The starting design is a 94-residue minibinder that meets its target, a ChsH2 C-terminal OB-fold domain-containing protein from Bacillales, with its first strand and second helix. All structures and binding effects described here are computed, not measured in a laboratory.

Target sequence: MKVYQCAHCEYASVSSKYRCPSCGTGSLQEQEVSSKGSVYSYTDIHIAPAEFAHLAPYTVVLVQLDEAKVKVTVRMNSEVSIGDAVDLDHVENGAYVYTK

Starting design: QIVMNFNIKGLQLTAPMPPPPDDEEEAEEALAETGAGAFAEPFEANAPNLSREERERAIEDALELFEEVMRLLFGRPYPAATRYMRRRLYALLQ

The predicted pose of the binder on its target:
Amino acid sequence: MKVYQCAHCEYASVSSKYRCPSCGTGSLQEQEVSSKGSVYSYTDIHIAPAEFAHLAPYTVVLVQLDEAKVKVTVRMNSEVSIGDAVDLDHVENGAYVYTK
Amino acid sequence: QIVMNFNIKGLQLTAPMPPPPDDEEEAEEALAETGAGAFAEPFEANAPNLSREERERAIEDALELFEEVMRLLFGRPYPAATRYMRRRLYALLQ
């Protein structure tokens, strides 16, 4: 997984930025890090319009990465608890899908 | 109706709503009408040992997650709904 780490301070982001928004002086350096992390927070989405009734309910999860000071917004299709160890399963329609 | 059950360290909240309107006054009215009085449980019920700083962090984490959910579901931010939620959540500190 790619993250963009400030060369000057501890700021990191999953999106490329021209200049570090935290310290204002460093450029962001691309780094490859593990996609593994822990569940920081989550919300269960219950969308029940009749045309979507066949879609499984899903969970939007903020994952704190193990190897970078960054949280990533991911989708999970299983129940989770805060603190659970999770990792990337696949990318679907531009969204990260994680699993335990 | 969309029901979102947020789970953040020390905070449990439910946001049963249709997509909120852009207008701040309409958003507040819609949230109040959906029973926002049961919106969140006190920190003492779920995590009585959290410091004030930890409770404030949990509130900001809930707001961050709410904004990400709104972007995922509706493709845009809902700042009026976020301000309303912020007021309601910070009321839990006093």
């Amino acid at each position: 997984m790619k993250v963009y780490q400030c060369a000057h301070c501890e700021y990191a982001s999953v999106s490329s930025k021209y200049r570090c928004p935290s310290c204002g002086t460093g450029s962001l350096q691309e780094q490859e890090v593990s996609s593994k992390g822990s569940v920081y927070s989550y919300t269960d989405i219950h969308i029940a319009p009749a045309e979507f009734a066949h879609l499984a309910p899903y969970t939007v999860v903020l994952v704190q990465l193990d190897e970078a000071k960054v949280k990533v917004t991911v989708r999970m299709n299983s129940e989770v608890s805060i603190g659970d160890a999770v990792d990337l399963d696949h990318v679907e329609n531009g969204a990260y899908v994680y699993t335990k | 109706q969309i029901v979102m059950n947020f789970n953040i360290k020390g905070l449990q909240l439910t946001a049963p709503m249709p997509p909120p309107p852009d207008d701040e006054e309409e958003a507040e009215e819609a949230l109040a009408e959906t029973g926002a009085g049961a919106f969140a449980e006190p920190f003492e019920a779920n995590a009585p040992n959290l410091s004030r700083e930890e409770r404030e962090r949990a509130i900001e984490d809930a707001l961050e997650l709410f904004e990400e959910v709104m972007r995922l579901l509706f493709g845009r931010p809902y700042p009026a709904a976020t301000r309303y939620m912020r007021r309601r959540l910070y009321a839990l500190l006093q």

The binder's strand pairs backbone to backbone with the target along Tyr42, Asp44 and His46. Its helix lies across the neighbouring sheet, covering the target's Tyr40, Ile45, Val60, Leu62 and Thr73. Every mutation is in the binder, and each variant is compared with the parent sequence, the best design up to that point.

The first variant has histidine in place of Ile8, a strand residue resting on the target's Ser41. It is predicted to associate less readily than the parent sequence, which stays. No reliable pose emerges, so the cause is uncertain, though a broad, polar ring may fit poorly here.

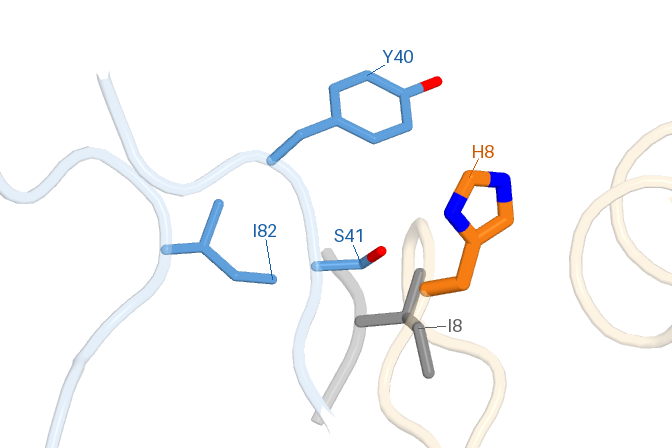
Histidine in place of Ile8, with the old side chain gray, the new one orange and the target's Tyr40, Ser41 and Ile82 blue. Here and below, any dashes link polar atoms that lie close in one sampled model; a bond that most other predictions lack is treated as absent in the text.

Next come threonine in place of Asn5, which hydrogen-bonds to the target's Thr43, Asp44 and His46, and glutamine in place of Glu68, which lies against the target's Thr73. This variant is expected to gain affinity and becomes the parent sequence. Thr5 keeps only the backbone pairing with Asp44, but Gln68 hydrogen-bonds to Thr73, and the binder's Glu64 forms a salt bridge with the target's Lys71. The helix may be better seated, although neither mutation can be credited alone.

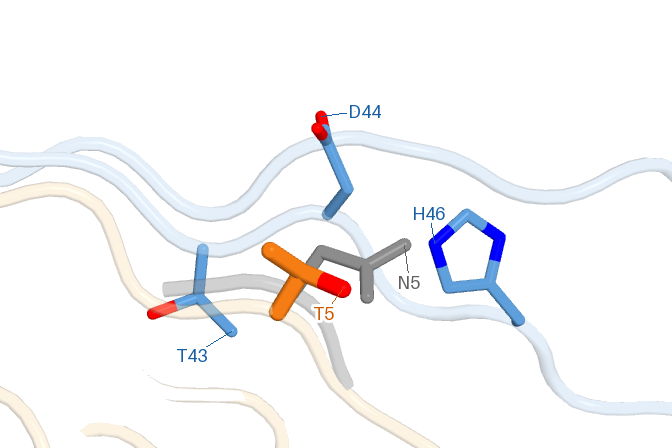
Threonine in place of Asn5, beside the target's Thr43, Asp44 and His46.

Valine in place of Ile8 alters a side chain that now only grazes the target's Ser41 and Ile82. The complex is predicted to be tighter, and the valine is carried forward. Val8 settles on Ser41, the binder's Asn7 adds a hydrogen bond to the backbone of the target's Tyr42, and its Leu65 and Gln68 close onto the target's Leu62. Removing a single carbon probably lets strand and helix sit closer, which would also explain the result with histidine.

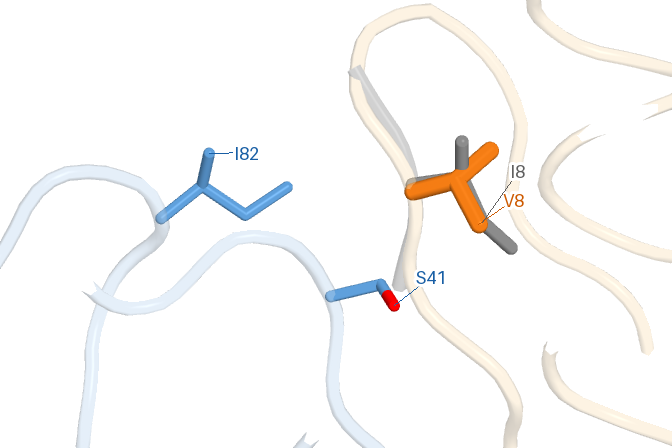
Valine in place of Ile8, near the target's Ser41 and Ile82.

Arginine in place of Lys9 changes a loop residue that just brushes the target's Ile82. The binder's modelled hold is much weaker. Arg9 lies against the target's Tyr40 and hydrogen-bonds to it, but Asn7 loses its added hydrogen bond, and Glu64 leaves the target's Leu62 and Lys71. The new contact seems to pull the binder out of a better position.

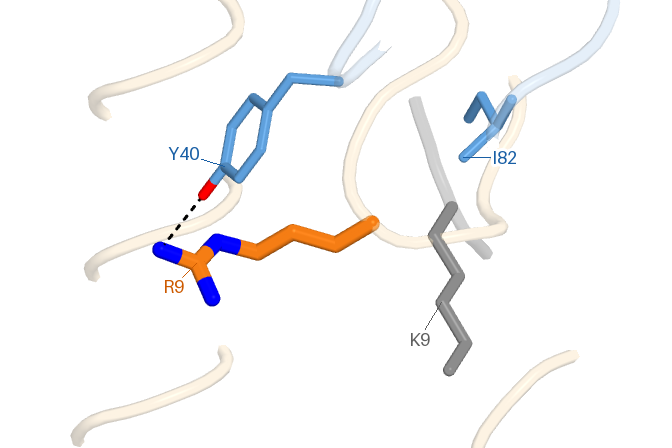
Arginine in place of Lys9, with the target's Tyr40 and Ile82.

Another variant combines histidine in place of Asn7, glutamine in place of Met17, arginine in place of Glu64 and valine in place of Leu65. Met17 has no steady partner, while the others engage the target's Ser41, Tyr42, Leu62 and Lys71. Together these mutations sharply lower predicted binding and leave no trustworthy pose. Arg64 would face Lys71 with a like charge, and Val65 shortens a central hydrophobic side chain, but their effects cannot be separated.

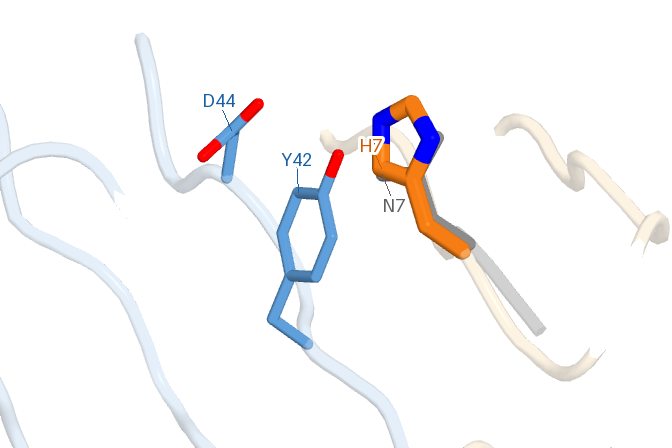
Histidine in place of Asn7, alongside the target's Tyr42 and Asp44.

Next are glutamate in place of Val3, glycine in place of Ala36, tyrosine in place of Leu72 and glutamine in place of Leu73. Val3 skims the target's Asp44 and His46, Ala36 makes no lasting contact, Leu72 rests on the target's Val60, and Leu73 hardly reaches its Ile45 and Tyr58. The binder is now predicted to bind more readily, and all four mutations enter the parent sequence.

Tyr72 spans the target's Val60 and Thr73. Gln73 fits against the target's Ile45, Pro49 and Tyr58, hydrogen-bonding to the tyrosine, and the binder's Phe74 also reaches Pro49. Glu3 and Gly36 have no steady contacts, so the helix is the likelier source of the gain, which comes despite Thr5 losing its backbone pairing.

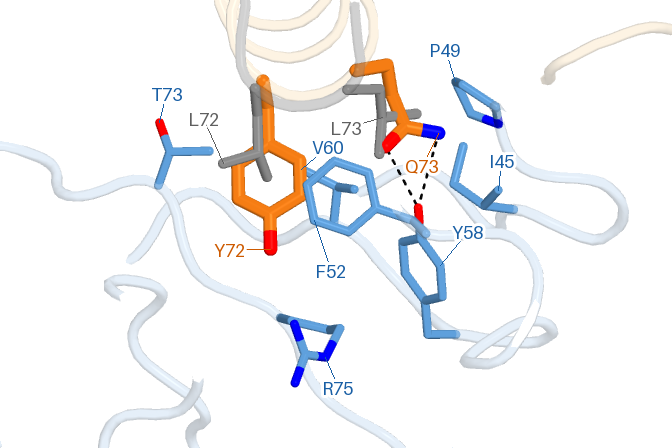
Glutamine in place of Leu73 and tyrosine in place of Leu72, among the target's Ile45, Pro49, Tyr58, Val60 and Thr73.

The following variant has serine in place of Asn7, leucine in place of Tyr72, isoleucine in place of Gln73 and leucine in place of Phe74, changing the strand's contact with the target's Tyr42 and the helix contacts just described. It is predicted to associate far less readily. Ser7 keeps the backbone pairing but not the additional hydrogen bond. Leu72 covers only the target's Val60, while Ile73 and Leu74 move to its Leu55 and Phe52. Hydrophobic character alone apparently does not keep this stretch of helix in place.

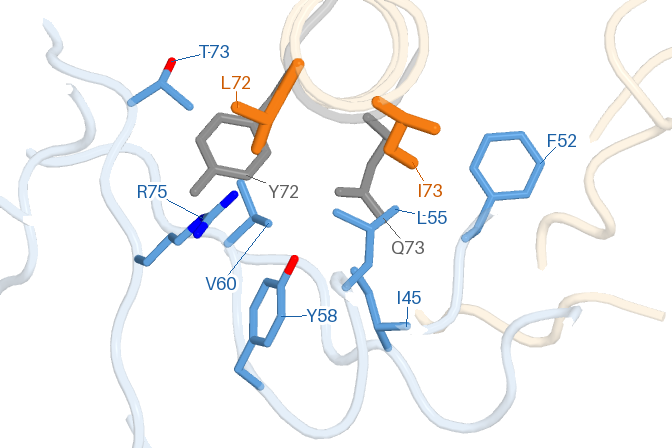
Isoleucine in place of Gln73 and leucine in place of Tyr72, with the target's Ile45, Leu55, Tyr58, Val60 and Thr73.

Leucine in place of Asn7, tryptophan in place of Asp61, threonine in place of Leu65 and tyrosine in place of Gln73 come together. The old residues hold, respectively, the target's Tyr42, Tyr40, the patch around Leu62, and Tyr58. This variant is expected to lose much of its affinity, and no dependable pose is found. Trading small polar groups for bulky ones while shrinking the central leucine plausibly spoils the fit in several places.

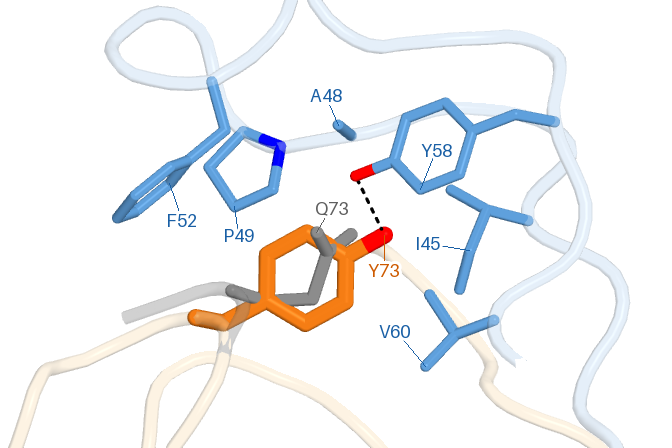
Tyrosine in place of Gln73, near the target's Ile45, Pro49 and Tyr58.

The next set is glutamate in place of Thr5, glutamine in place of Glu29, phenylalanine in place of Tyr72 and methionine in place of Gln73. Thr5 sits loosely along the target's strand, Glu29 has no steady contact, and the other two cover the target's Val60 and Tyr58 region. The predicted complex is much looser. Phe72 keeps the tyrosine's contacts and adds the target's Ala95, but Met73 shifts toward its Ala48 and Pro49, abandoning Tyr58. Glu5 hydrogen-bonds to the target's His46 and pairs with its Asp44, yet brings a like charge close to that aspartate. Either the repulsion or the shift could be responsible.

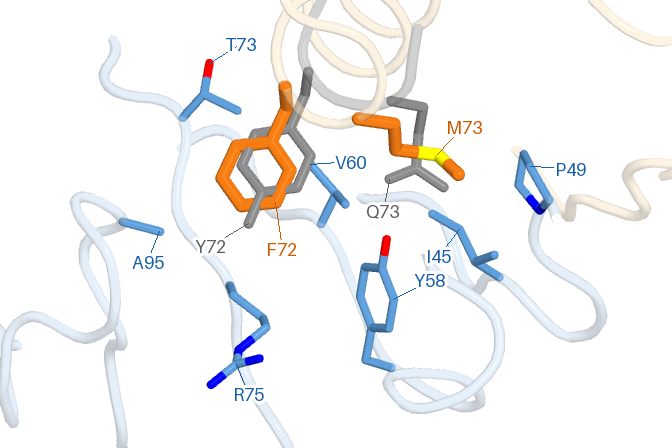
Phenylalanine in place of Tyr72 and methionine in place of Gln73, with the target's Pro49, Tyr58, Val60, Thr73 and Ala95.

Along the helix, a variant carries aspartate in place of Glu64, glutamate in place of Gln68, glutamine in place of Val69 and valine in place of Gln73. These positions meet the target's Lys71, Thr73, Val60 and Tyr58, in that order. The computed hold is far weaker, with no convincing pose. Aspartate may be too short for the salt bridge, and Gln69 would put an amide against a hydrophobic surface.

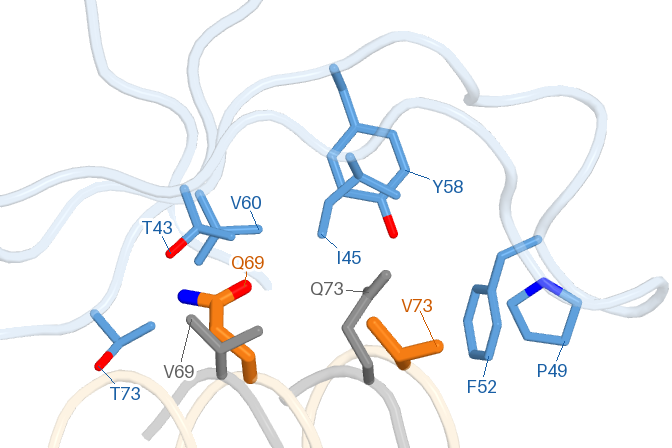
Valine in place of Gln73 and glutamine in place of Val69, near the target's Ile45, Tyr58 and Val60.

Proline in place of Lys9, which lightly touches the target's Ile82, is paired with glutamate in place of Pro19, which has no stable partner. Here the mutations lower predicted binding. Glu19 stays free, while Pro9 leans on the target's Tyr40, and the binder's Phe6 and Val8 lose the target's Thr43 and Ser41. As with arginine, reaching Tyr40 from this loop seems to unsettle the strand.

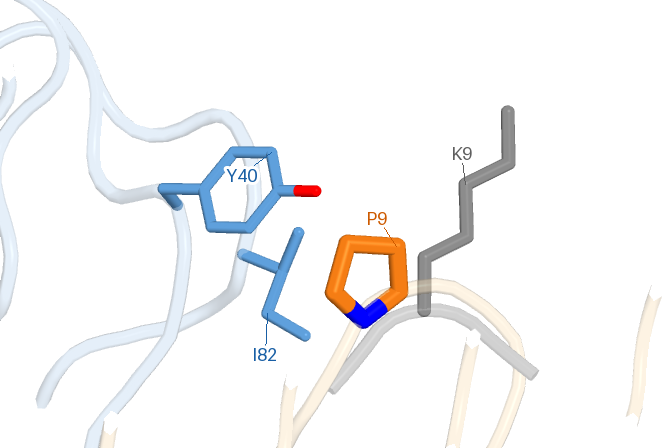
Proline in place of Lys9, beside the target's Tyr40 and Ile82.

Glycine in place of Gln1 alters a terminal residue with no steady target contact. The binder is predicted to bind about as before, and the parent sequence stays. The glycine finds no partner either, as one would expect outside the interface.

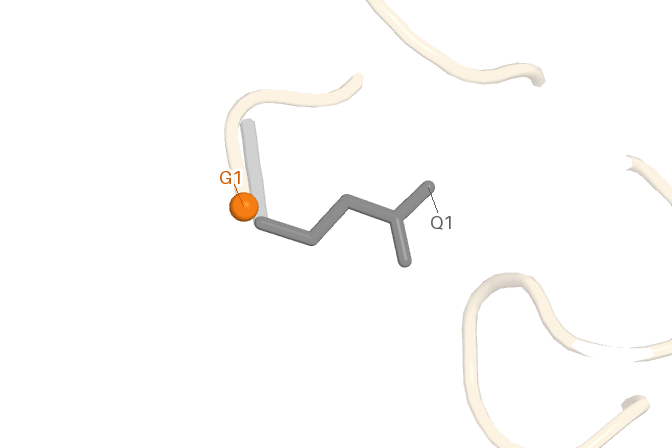
Glycine in place of Gln1, with no target residue close enough to draw.

Then come valine in place of Lys9, glutamate in place of Asp61, serine in place of Glu64 and arginine in place of Val69. Lys9 is peripheral, whereas the others engage the target's Tyr40, Leu62, Lys71 and Val60. Predicted association is far poorer, and the pose is unresolved. Serine cannot make the salt bridge, and arginine would press a large charged group against Val60, so there is more than one plausible cause.

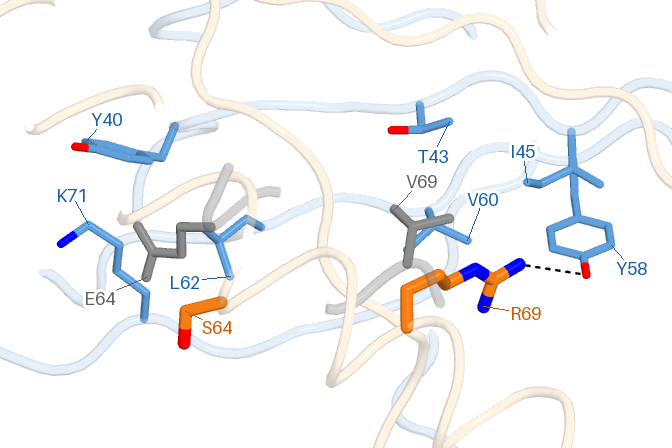
Arginine in place of Val69 and serine in place of Glu64, with the target's Val60, Leu62 and Lys71.

Glutamate in place of Pro19, the loop residue without a stable partner, now appears alone. The variant is expected to keep roughly the affinity of the parent sequence and is not carried forward. Glu19 touches the target's Pro49 and hydrogen-bonds to its Ala50 backbone, and the binder's Glu3 pairs with the target's His46 and Ile47. The contacts do not explain the absence of a gain, but the result points to Pro9 as the costly mutation in the earlier pair.

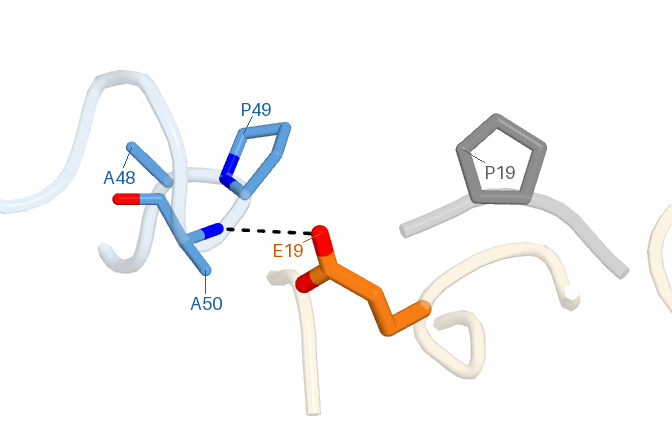
Glutamate in place of Pro19, with the old binder laid onto the new pose, beside the target's Ala48, Pro49 and Ala50.

Isoleucine in place of Met17, which grazes the target's Ile47, accompanies arginine in place of Gln73, which sits among the target's Ile45, Pro49 and Tyr58. The modelled complex is much looser. Ile17 makes no steady contact. Arg73 still hydrogen-bonds to Tyr58, but leaves the glutamine's packing site for the target's Phe52. That hydrogen bond is therefore not enough, and glutamine's size and neutrality may matter too, although the loop mutation could contribute.

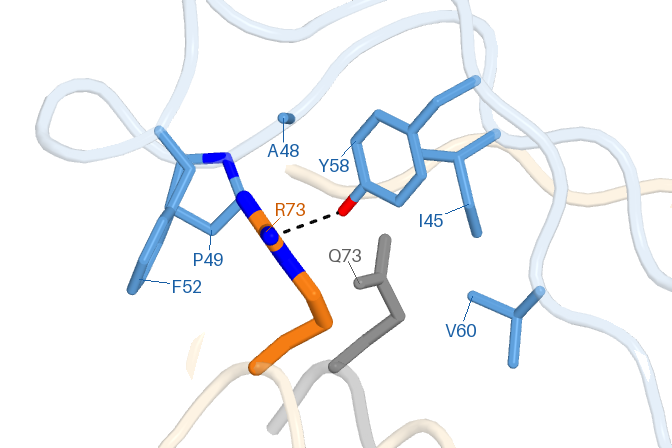
Arginine in place of Gln73, among the target's Ile45, Pro49, Phe52 and Tyr58.

Next are glutamate in place of Ile2, which rests on the target's Ile47, and isoleucine in place of Asp61, which packs and hydrogen-bonds with the target's Tyr40. The predicted hold is weaker. Glu2 disengages, Ile61 keeps the packing without the hydrogen bond, and the binder's Phe6, Val8 and Tyr72 each lose a contact. Each swap probably mismatches the chemistry of its site, though their shares are unknown.

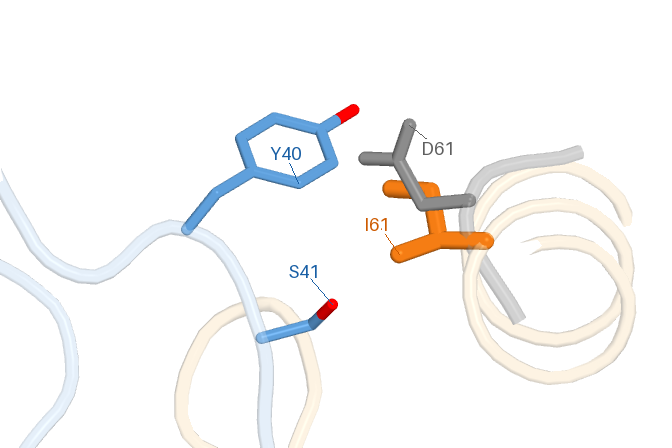
Isoleucine in place of Asp61, next to the target's Tyr40 and Ser41.

Leucine in place of Phe6, whose ring lies on the target's Thr43, comes with aspartate in place of Leu50, which has no lasting contact. This pair lowers predicted binding. Leu6 only skims the target's Tyr42 and Thr43, and although the binder's Thr5 and Val69 pick up Thr43, they seem not to make up for the ring. Asp50 stays off the interface, but could affect the binder's own fold.

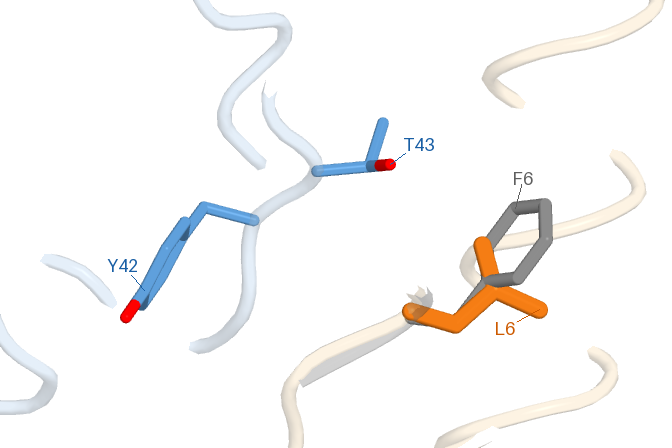
Leucine in place of Phe6, by the target's Tyr42 and Thr43.

Glutamine in place of Val69 and methionine in place of Tyr72 replace the residues that together cover the target's Val60. The binder is now predicted to bind much less readily, and no credible pose remains. An amide and a flexible chain are probably a poor substitute for a compact hydrophobic group beside a flat ring.

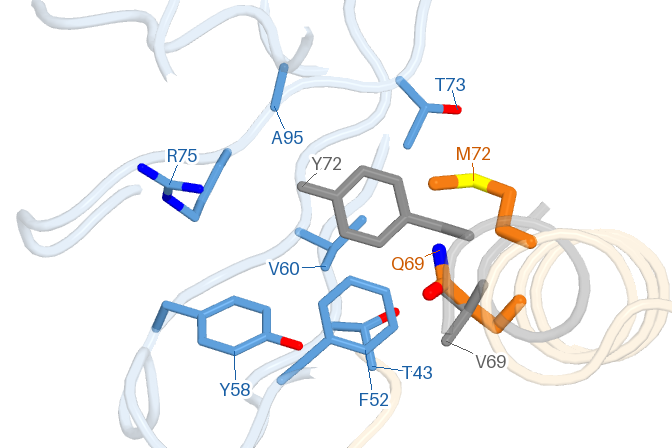
Methionine in place of Tyr72 and glutamine in place of Val69, with the target's Thr43, Val60 and Thr73.

A further variant has glutamine in place of Leu65, glutamine in place of Val69, leucine in place of Tyr72 and valine in place of Gln73. The old residues run across the target's sheet from Ser41 and Leu62, over Val60, to Tyr58. It is predicted to associate far less readily, and its pose is unreliable. Making the centre of the helix face polar is a likely cause, and fits every variant with a polar residue at position 65 or 69, though none tests such a mutation alone.

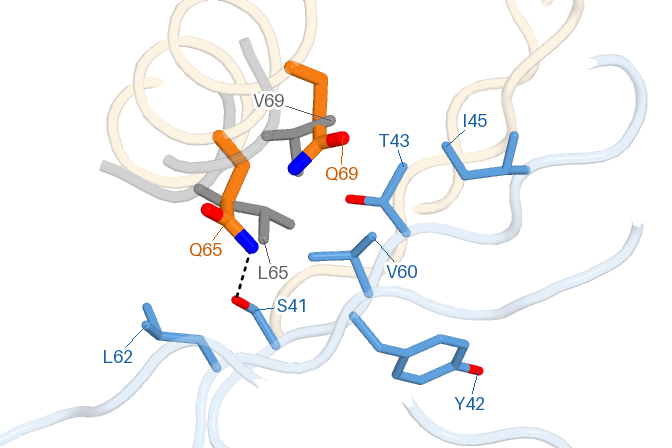
Glutamine in place of both Leu65 and Val69, facing the target's Ser41, Tyr42, Val60 and Leu62.

The best design overall is the standing parent sequence, which carries Glu3, Thr5, Val8, Gly36, Gln68, Tyr72 and Gln73. It is predicted to bind far better than the starting design, with a confidently modelled interface.

Final design: QIEMTFNVKGLQLTAPMPPPPDDEEEAEEALAETGGGAFAEPFEANAPNLSREERERAIEDALELFEQVMRYQFGRPYPAATRYMRRRLYALLQ

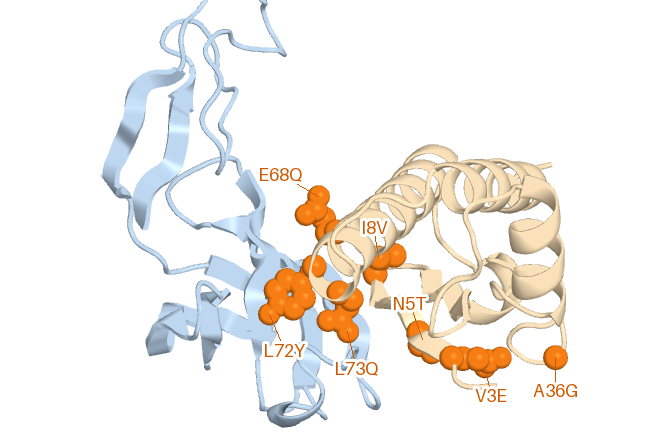
The whole final complex, with the target pale blue, the binder pale orange and the side chains that differ from the start as orange spheres.

Against this target, the predictions favor a closely seated strand beside a helix with a hydrophobic centre and polar edges. On the binder's strand, that means an aromatic ring at position 6 over the target's Thr43, asparagine at 7 bonding to its Tyr42, and a small branched side chain at 8 on its Ser41. The valine there is the only gain traced to a single mutation.

On the helix, the predictions favor hydrophobic Leu65 and Val69 over the target's Leu62 and Val60, with tyrosine at 72 spanning its Val60 and Thr73. Around them, the binder's Asp61 hydrogen-bonds to the target's Tyr40, Glu64 pairs with its Lys71, and Gln68 hydrogen-bonds to its Thr73. Gln73 both packs and hydrogen-bonds at the target's Tyr58, while Ile2 and Phe74 supply hydrophobic contacts with its Ile47 and Pro49.

The predictions disfavor polar or charged side chains at binder positions 65 and 69, loss of the glutamate at 64, and replacement of the glutamine at 73, although these lessons come from combined mutations. They also argue against bulk at position 8 and against reaching for the target's Tyr40 from position 9, where a new contact comes at the expense of existing ones.